Substitutions in a nanobody designed against a Spirosoma LuxR family regulator

The target is a LuxR family transcriptional regulator from Spirosoma, possibly a single domain of it: MQPDLSILSLQQKDIMRLLAKGLTDAAIATRLSLSVAVVLAHKQQMVDKLGLTDMAELTRISANVYL

The starting binder is this nanobody, numbered sequentially along its chain: QVQLVESGGGLVQAGGSLRLSCAVSGRTSRIAVMGWFRQAPGKEREFVAGIDWSDDSTYVADSAKGRFTISRDNAKNSVYLQMDSLKPEDTALYYCAAFVPLRDGETGVVDYKVYWGQGTQVTVSS

Here is the predicted structure of the unmutated complex.
């Protein structure tokens, strides 16, 4: 998998890294001092930007990129 | 298992206001977050505003901060986007989205399913 990460914000890359580590959205929100709603909005925007089908695919790609 | 119907779009002059509504039905007790997204022609869909279903905390994207407000009614089955000081660059198809947790039978929340409405067109003329 060769996603184009250059179109993501720094915060979105931080979220992607934490997804790869297996953190839940609530744990990501706590870690980054965000609400769960903001984390989910970022994830959906990443799904759209990367041309993915759903958030589960985003989590799988995150693991492939960062682990 | 969640149905979303947006309404309230239309044509408005720059500087004007619109209020979008999203009627939510089905298995609404499982919703964690509601949000508004928009997509202008030739652009990717972008986040506009969101509301946490558990405590009603809200957040608005920088492009809309100070101009748009997300809220829900007392029944908690409808979500609104109040759009003030509209600009031509706000012209887009606006979508309501519901984020519903998916559970692994043993471990709890493992992902989210996103439900979308059909969209409502907002056109801001100069």
């Amino acid at each position: 998998m060769q996603p184009d990460l250059s179109i993501l914000s720094l915060q979105q890359k931080d979220i992607m890294r934490l997804l790869a580590k297996g953190l839940t959205d609530a744990a990501i929100a706590t870690r980054l001092s965000l609400s769960v709603a903001v984390v989910l909005a970022h994830k959906q925007q990443m799904v759209d930007k990367l041309g993915l089908t759903d958030m589960a695919e985003l989590t799988r790609i995150s693991a492939n990129v960062y682990l | 298992q969640v149905q979303l119907v947006e309404s309230g779009g239309g044509l408005v002059q720059a500087g004007g206001s619109l209020r979008l509504s999203c009627a939510v039905s089905g298995r609404t007790s499982r919703i964690a977050v509601m949000g508004w997204f928009r997509q202008a022609p030739g652009k990717e869909r972008e986040f506009v505003a969101g509301i946490d279903w558990s405590d009603d905390s809200t957040y608005v994207a920088d492009s809309a901060k100070g101009r748009f407000t997300i809220s829900r009614d007392n029944a908690k089955n409808s979500v609104y986007l109040q759009m003030d000081s509209l600009k031509p660059e706000d012209t887009a198809l606006y979508y309501c989205a519901a984020f519903v947790p998916l559970r692994d039978g043993e471990t709890g929340v493992v992902d989210y399913k996103v439900y979308w409405g059909q969209g409502t067109q907002v056109t801001v003329s100069s």

Every structure and outcome here comes from a computed prediction, not from an assay.

The first step puts valine in place of Asp52, in the binder's CDR2, and predicted binding shows a gain over the starting design. Aspartate only grazes target Val36, while valine lightly touches Ser35, Val36 and Ala37, though binder Tyr59 loses Ala37. This largely nonpolar patch probably prefers a hydrocarbon to a charge. The variant becomes the template, the best design so far, on which the next step is built and against which it is judged.

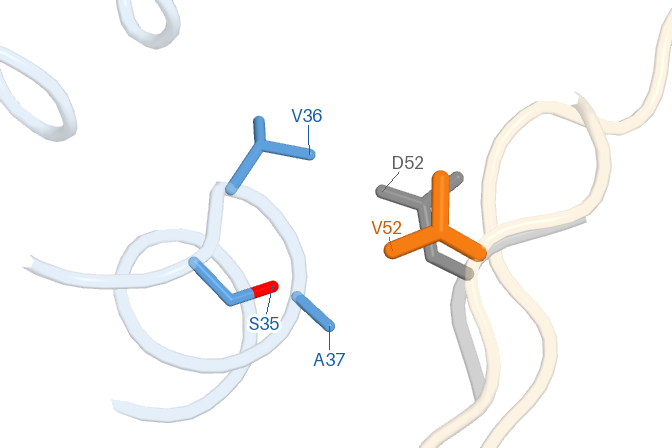
Valine in place of Asp52 near target Ser35, Val36 and Ala37, with the old side chain gray, the new one orange and target residues blue. Each close-up shows one of several predicted models, with close polar atoms joined by dashes; the description keeps to bonds found in a majority of the models.

Given tyrosine in place of Phe99, in CDR3, modelled binding drops. Phenylalanine rests against target Leu40, Gln44 and Met55, and tyrosine keeps only the leucine and methionine. The added hydroxyl may be hard to accommodate among these greasy side chains. Phe99 stays.

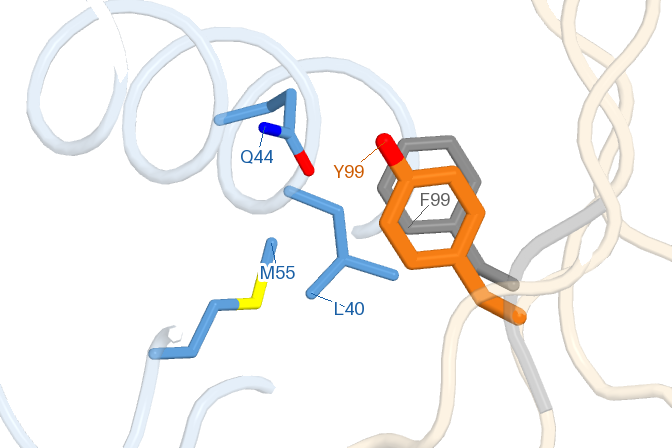
Tyrosine in place of Phe99, with target Leu40, Gln44 and Met55.

The predicted outcome for arginine in place of Val110, also in CDR3, is a wash. Valine merely brushes target Asp25, whereas arginine lies along Gly22, Leu23 and Thr24 and hydrogen bonds through its backbone to Lys43. However, binder Asp111 loses its contact with target Met55 and its hydrogen bond to the Ala56 backbone. The changes plausibly cancel, and the template keeps valine.

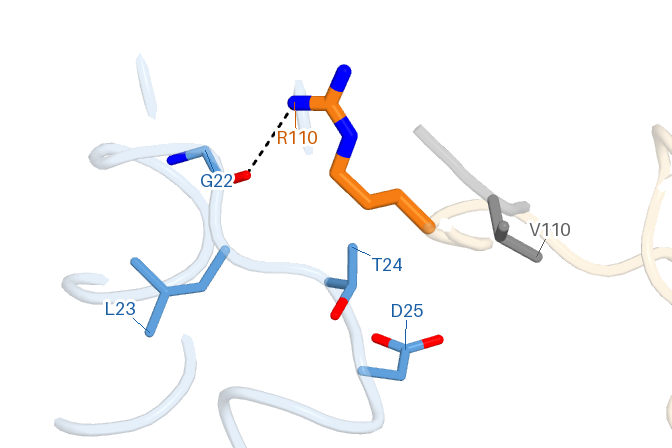
Arginine in place of Val110, with target Gly22, Leu23, Thr24 and Asp25.

With tryptophan in place of Phe99 and leucine in place of Asp111, computed affinity turns out far lower. The complex is not modelled reliably, so there are no new contacts to read. Tryptophan could crowd the space by target Leu40 and Met55, and leucine cannot make a side-chain hydrogen bond to the Ala56 backbone, but either could be responsible. Neither is kept.

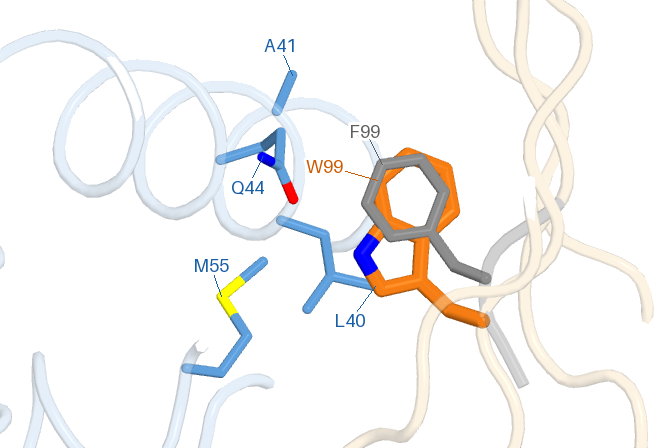
Tryptophan in place of Phe99, with target Leu40, Ala41, Gln44 and Met55.

Binding is next modelled for threonine in place of Val52, and the result is a loss relative to the template. Of valine's light contacts with target Ser35, Val36 and Ala37, only the last survives. Threonine has nearly valine's shape, with a hydroxyl replacing one methyl, so the comparison suggests that nonpolar character matters here. Val52 remains.

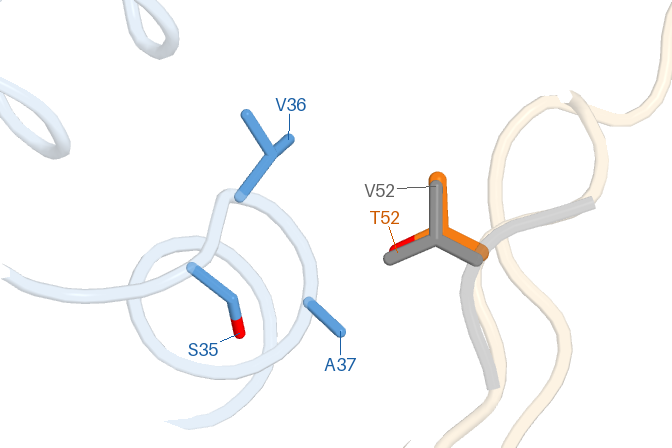
Threonine in place of Val52, with target Ser35, Val36 and Ala37.

Given asparagine in place of Tyr112, in CDR3, predicted binding rises. Tyrosine leans on target Asp25 and Leu40, while asparagine keeps Leu40 and hydrogen bonds to Asp25. Binder Asp111 trades its bond to the Ala56 backbone for a salt bridge to target Lys43 and a hydrogen bond to Thr59. Binder Val114 also reaches Met55, though Phe99 loses Gln44. The smaller amide seems to let the loop find better polar partners, and Asn112 joins the template.

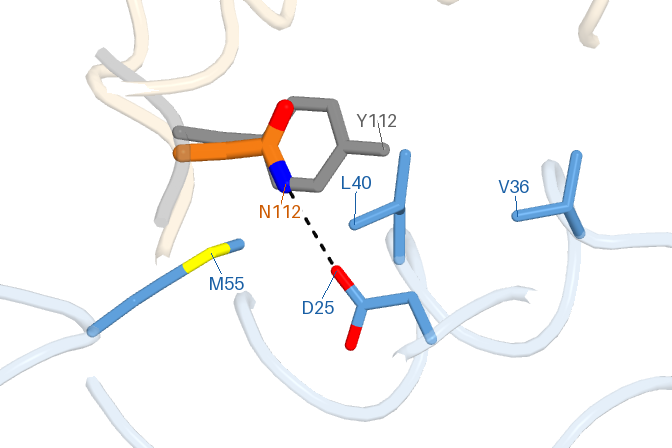
Asparagine in place of Tyr112, with target Asp25, Val36, Leu40 and Met55.

The computed outcome for methionine in place of Val33, in CDR1, together with valine in place of Asp111, is a large loss. Methionine meets the same target residues as before, Ala37 and Leu40. Val111 holds only Ala56, giving up Met55, the Lys43 salt bridge and the Thr59 hydrogen bond. Binder Phe99 regains Gln44, but Val52 loses Val36. The missing polar bonds are a likely cost, although methionine's bulk may contribute. Both substitutions are dropped.

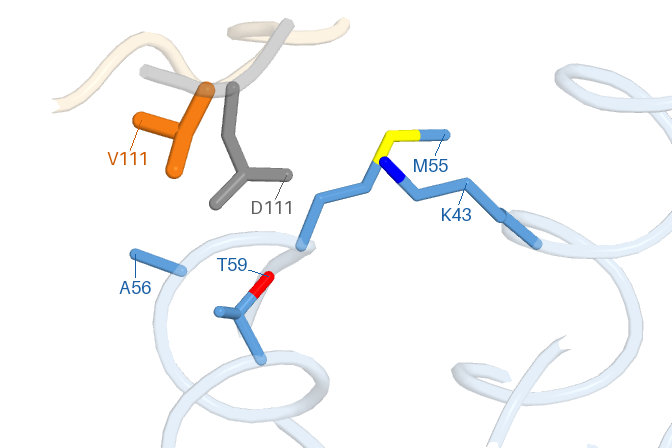
Valine in place of Asp111, with target Lys43, Met55, Ala56 and Thr59.

Following tyrosine in place of Phe99 and glycine in place of Val109, both in CDR3, predicted affinity turns out much lower. No dependable binding arrangement emerges. Tyrosine has already fared poorly alone, and although Val109 has no consistent target contact, glycine could loosen the loop. Their shares cannot be separated, and the template is unchanged.

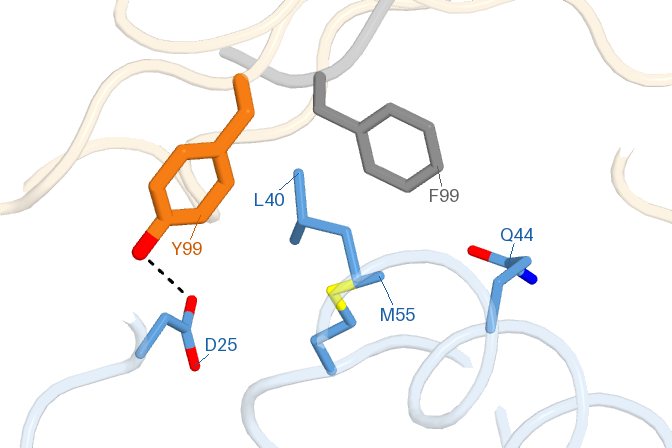
Tyrosine in place of Phe99, with target Asp25, Leu40, Gln44 and Met55.

For tryptophan in place of Tyr59, in CDR2, with histidine in place of Asn112, the modelled result is a heavy loss. Tryptophan sits against target Val38 just as tyrosine does. Histidine keeps Leu40 but not the hydrogen bond to Asp25, while binder Asp111 loses its bonds to Lys43 and Thr59, and Val114 loses Met55. The visible damage is in CDR3, but that does not establish which substitution causes it. Neither is carried forward.

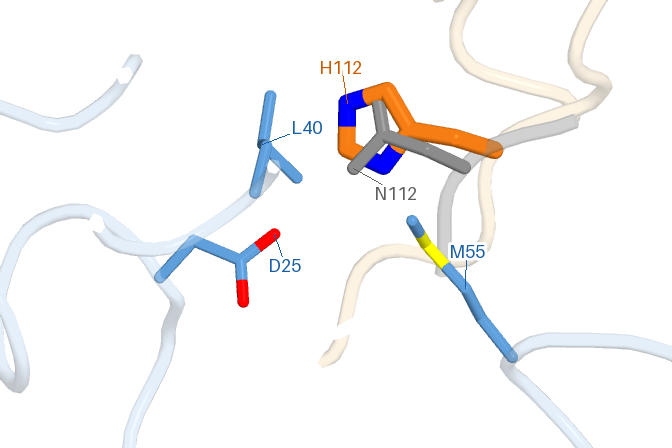
Histidine in place of Asn112, with target Asp25, Leu40 and Met55.

Given leucine in place of Val33, predicted binding drops sharply. Valine fits against target Ala37 and Leu40, whereas the leucine variant cannot be placed on the target with confidence. Both side chains are hydrophobic, so the likely issue is size or shape, a reading that also fits the earlier methionine variant. Val33 stays.

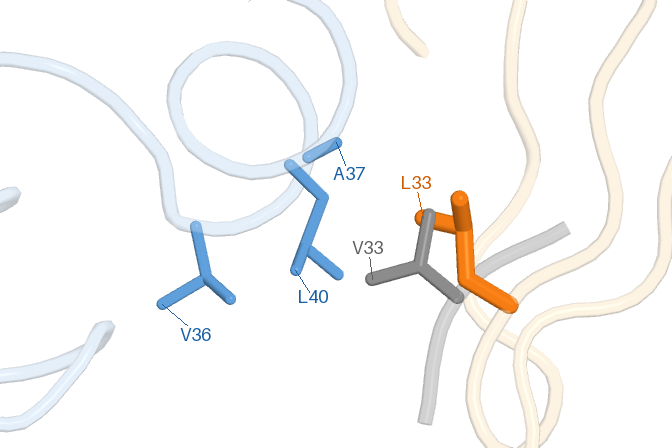
Leucine in place of Val33, with target Val36, Ala37 and Leu40.

The predicted outcome for serine in place of Arg30, in CDR1, with threonine in place of Asp111, is a gain. Neither residue at position 30 touches the target consistently. Threonine gives up aspartate's bonds to target Lys43 and Thr59, but hydrogen bonds to the Met55 backbone and stays against Ala56. Binder Asp104 now meets Ala56 and forms a salt bridge with Arg60, which Glu106 also contacts, while Asn112 leaves Leu40. A wider CDR3 footprint may explain the gain, though neither substitution is tested alone. Both enter the template.

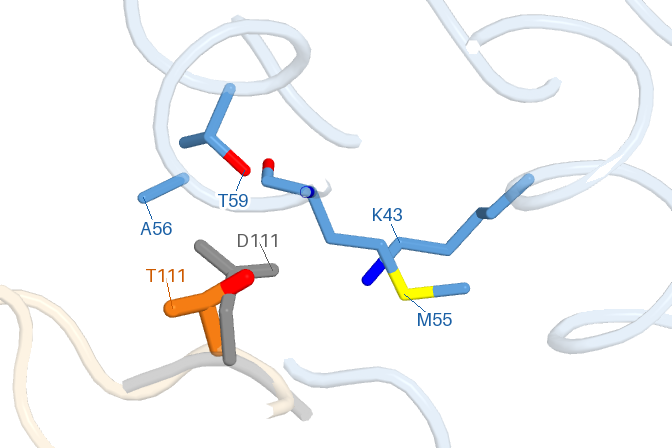
Threonine in place of Asp111, with target Lys43, Met55, Ala56 and Thr59.

With serine in place of Val52 and aspartate in place of Thr111, computed affinity turns out far lower. Serine loses valine's contact with target Val36. Aspartate keeps Ala56 and bonds to Thr59 instead of the Met55 backbone. Binder Asn112 regains Leu40, but Asp104 and Glu106 both let go of Arg60. That ties the Arg60 contacts more closely to Thr111 than to Ser30, which is still present, although Ser52 may account for much of the loss. The template stands.

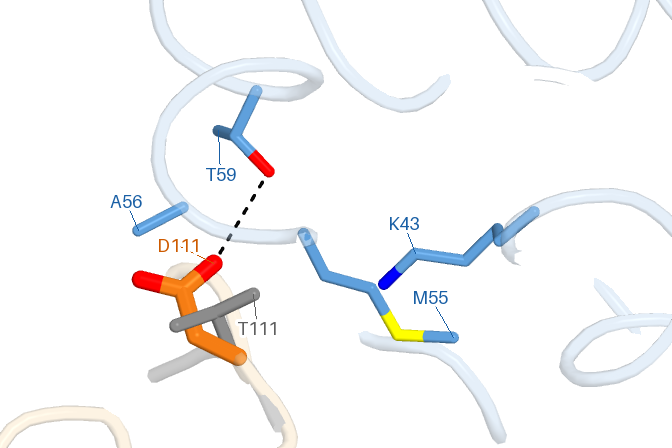
Aspartate in place of Thr111, with target Lys43, Met55, Ala56 and Thr59.

Binding is then modelled for threonine in place of Val114, in CDR3, and the result is a loss. Valine lies against target Met55, while threonine turns to Gln44 and hydrogen bonds with it. Binder Phe99 regains Gln44 and Asn112 regains Leu40, but Glu106 loses Arg60 and Thr111 loses its bond to the Met55 backbone. The new hydrogen bond apparently does not repay the weaker hold around Met55. Val114 is retained.

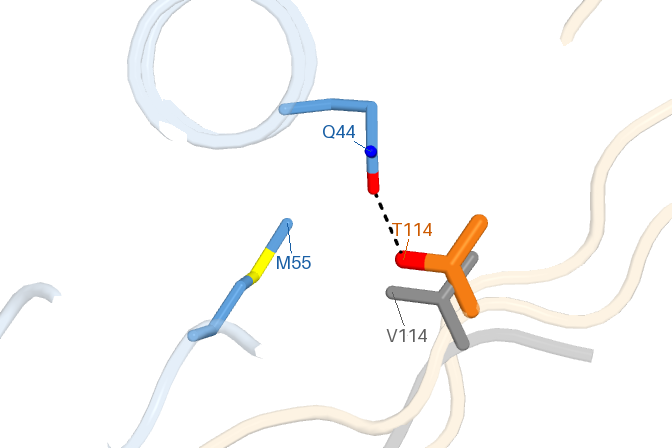
Threonine in place of Val114, with target Gln44 and Met55.

Given proline in place of Val110, predicted binding rises. Valine has no consistent contact in this template, whereas proline rests on target Thr24. Binder Thr111 adds a hydrogen bond to the Ala56 backbone and Asn112 adds one to Lys43, though Asp104 loses Ala56. Proline restricts the backbone and may hold its neighbors in a useful shape, which arginine would not do. Pro110 joins the template.

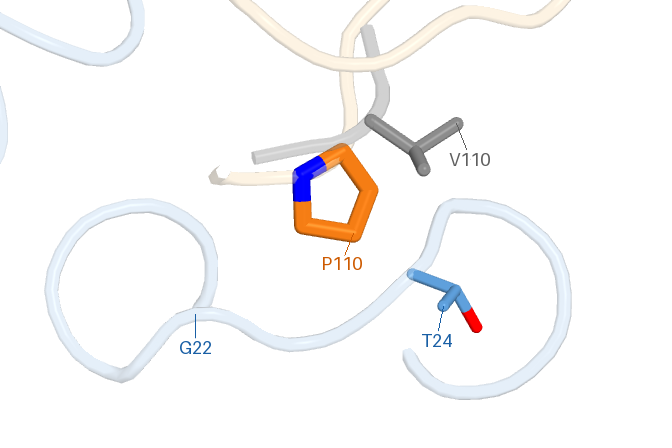
Proline in place of Val110, with target Gly22 and Thr24.

The computed outcome for histidine in place of Asn112, this time alone, is about even with the template. Asparagine bonds to target Lys43 and touches Met55, while histidine bonds to Asp25 and touches Leu40. Binder Asp104 regains Ala56, but Pro110 loses Thr24 and Thr111 loses its Met55 backbone bond. One polar anchor seems to replace another. This casts some suspicion on Trp59 in the earlier pairing, though the template has changed since. Asn112 stays.

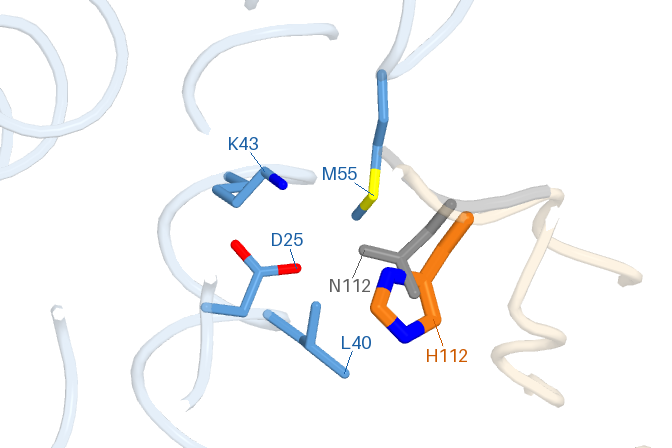
Histidine in place of Asn112, with target Asp25, Leu40, Lys43 and Met55.

Following serine in place of Pro110 and glycine in place of Asn112, predicted affinity turns out much lower. Serine still reaches target Thr24, but glycine loses the Lys43 hydrogen bond and only skims Met55. Binder Asp104 and Glu106 lose their salt bridges to Arg60, and Thr111 loses its bond to the Met55 backbone. Together the substitutions probably leave the loop too flexible, and both are set aside.

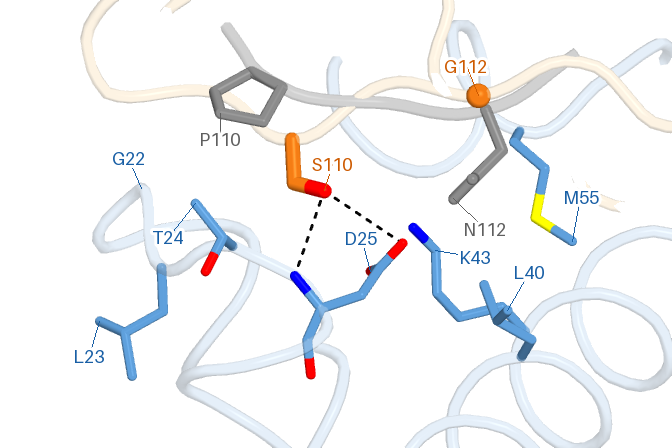
Serine in place of Pro110 and glycine in place of Asn112, with target Gly22, Leu23, Thr24, Asp25, Leu40, Lys43 and Met55.

For valine in place of Met34, in CDR1, with asparagine in place of Val109, the modelled result is a gain. Position 34 makes no consistent target contact either way, and asparagine, like valine, only grazes Gly22 and Thr59. Elsewhere, binder Val33 gains target Val36, Phe99 gains Gln44 and Pro110 gains Gly22, while Phe37 loses Ala41. The substituted residues' own contacts do not explain the gain, so the effect may be indirect. Both are carried forward.

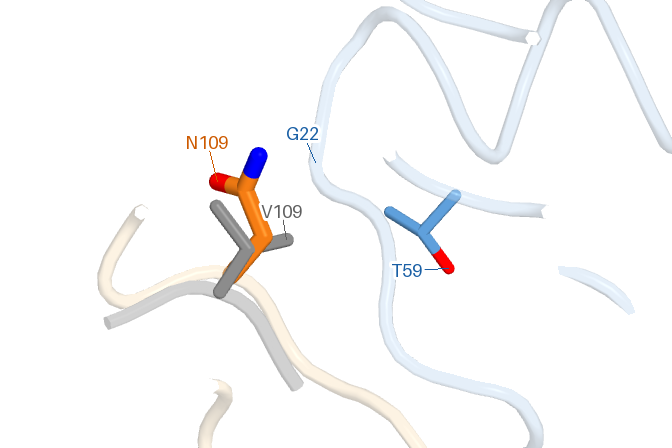
Asparagine in place of Val109, with target Gly22 and Thr59.

Given serine in place of Thr111 and isoleucine in place of Asn112, predicted binding drops steeply. The binder takes up a different position on the target. Threonine's hydrogen bonds to the Met55 and Ala56 backbone vanish, with serine finding no lasting partner. Isoleucine lands on target Ala41 and His42, abandoning asparagine's bonds to Asp25 and Lys43. The original pair likely anchors the loop, and both residues stay.

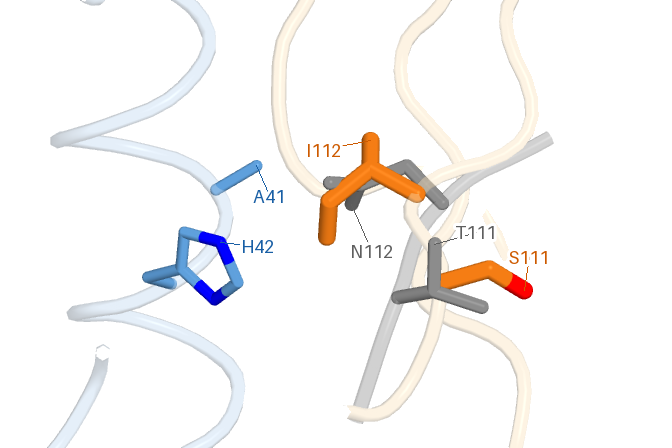
Serine in place of Thr111 and isoleucine in place of Asn112, with the old binder laid onto the new pose and target Ala41 and His42 drawn.

The best design overall carries Ser30, Val34, Val52, Asn109, Pro110, Thr111 and Asn112. It is predicted to bind far better than the starting nanobody, with a confidently modelled interface.

Its sequence is: QVQLVESGGGLVQAGGSLRLSCAVSGRTSSIAVVGWFRQAPGKEREFVAGIVWSDDSTYVADSAKGRFTISRDNAKNSVYLQMDSLKPEDTALYYCAAFVPLRDGETGNPTNKVYWGQGTQVTVSS

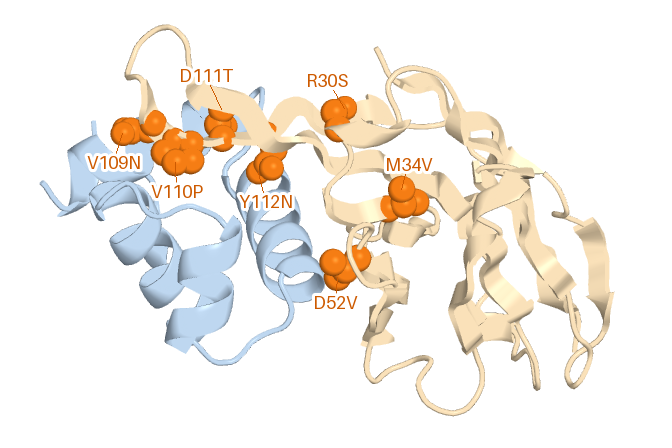
The whole final complex, with the target pale blue, the binder pale orange and side chains that differ from the start as orange spheres.

On this target, the predictions favor closely fitting nonpolar side chains over the helical surface. Binder Val33 covers target Val36, Ala37 and Leu40, Val52 meets Val36, Phe99 spans Leu40, Gln44 and Met55, and Val114 adds to the cover on Met55. Around them, binder Tyr59 meets Val38, and the framework sets Phe47 on Ala41, Phe37 and Trp116 on Gln44, Glu44 on Lys49, and Arg45 in a salt bridge with Asp48. These framework positions are never varied, so their preferences are untested.

In CDR3, the predictions favor a restrained loop with well-placed polar groups. That means proline at 110 against target Gly22 and Thr24, threonine at 111 bonding to the Met55 and Ala56 backbone, and asparagine at 112 bonding to Asp25 and Lys43, with histidine a comparable alternative. The acidic binder residues Asp104 and Glu106 pair with target Arg60, which Thr107 also touches.

The predictions disfavor larger side chains at binder positions 33 and 99 and polar ones at 52 and 114. Glycine at 109 or 112 and hydrophobic replacements at 111 or 112 also warrant caution, though they appear only in paired substitutions. A new contact is best judged by what happens to its neighbors, since it can cost the rest of the loop as much as it brings.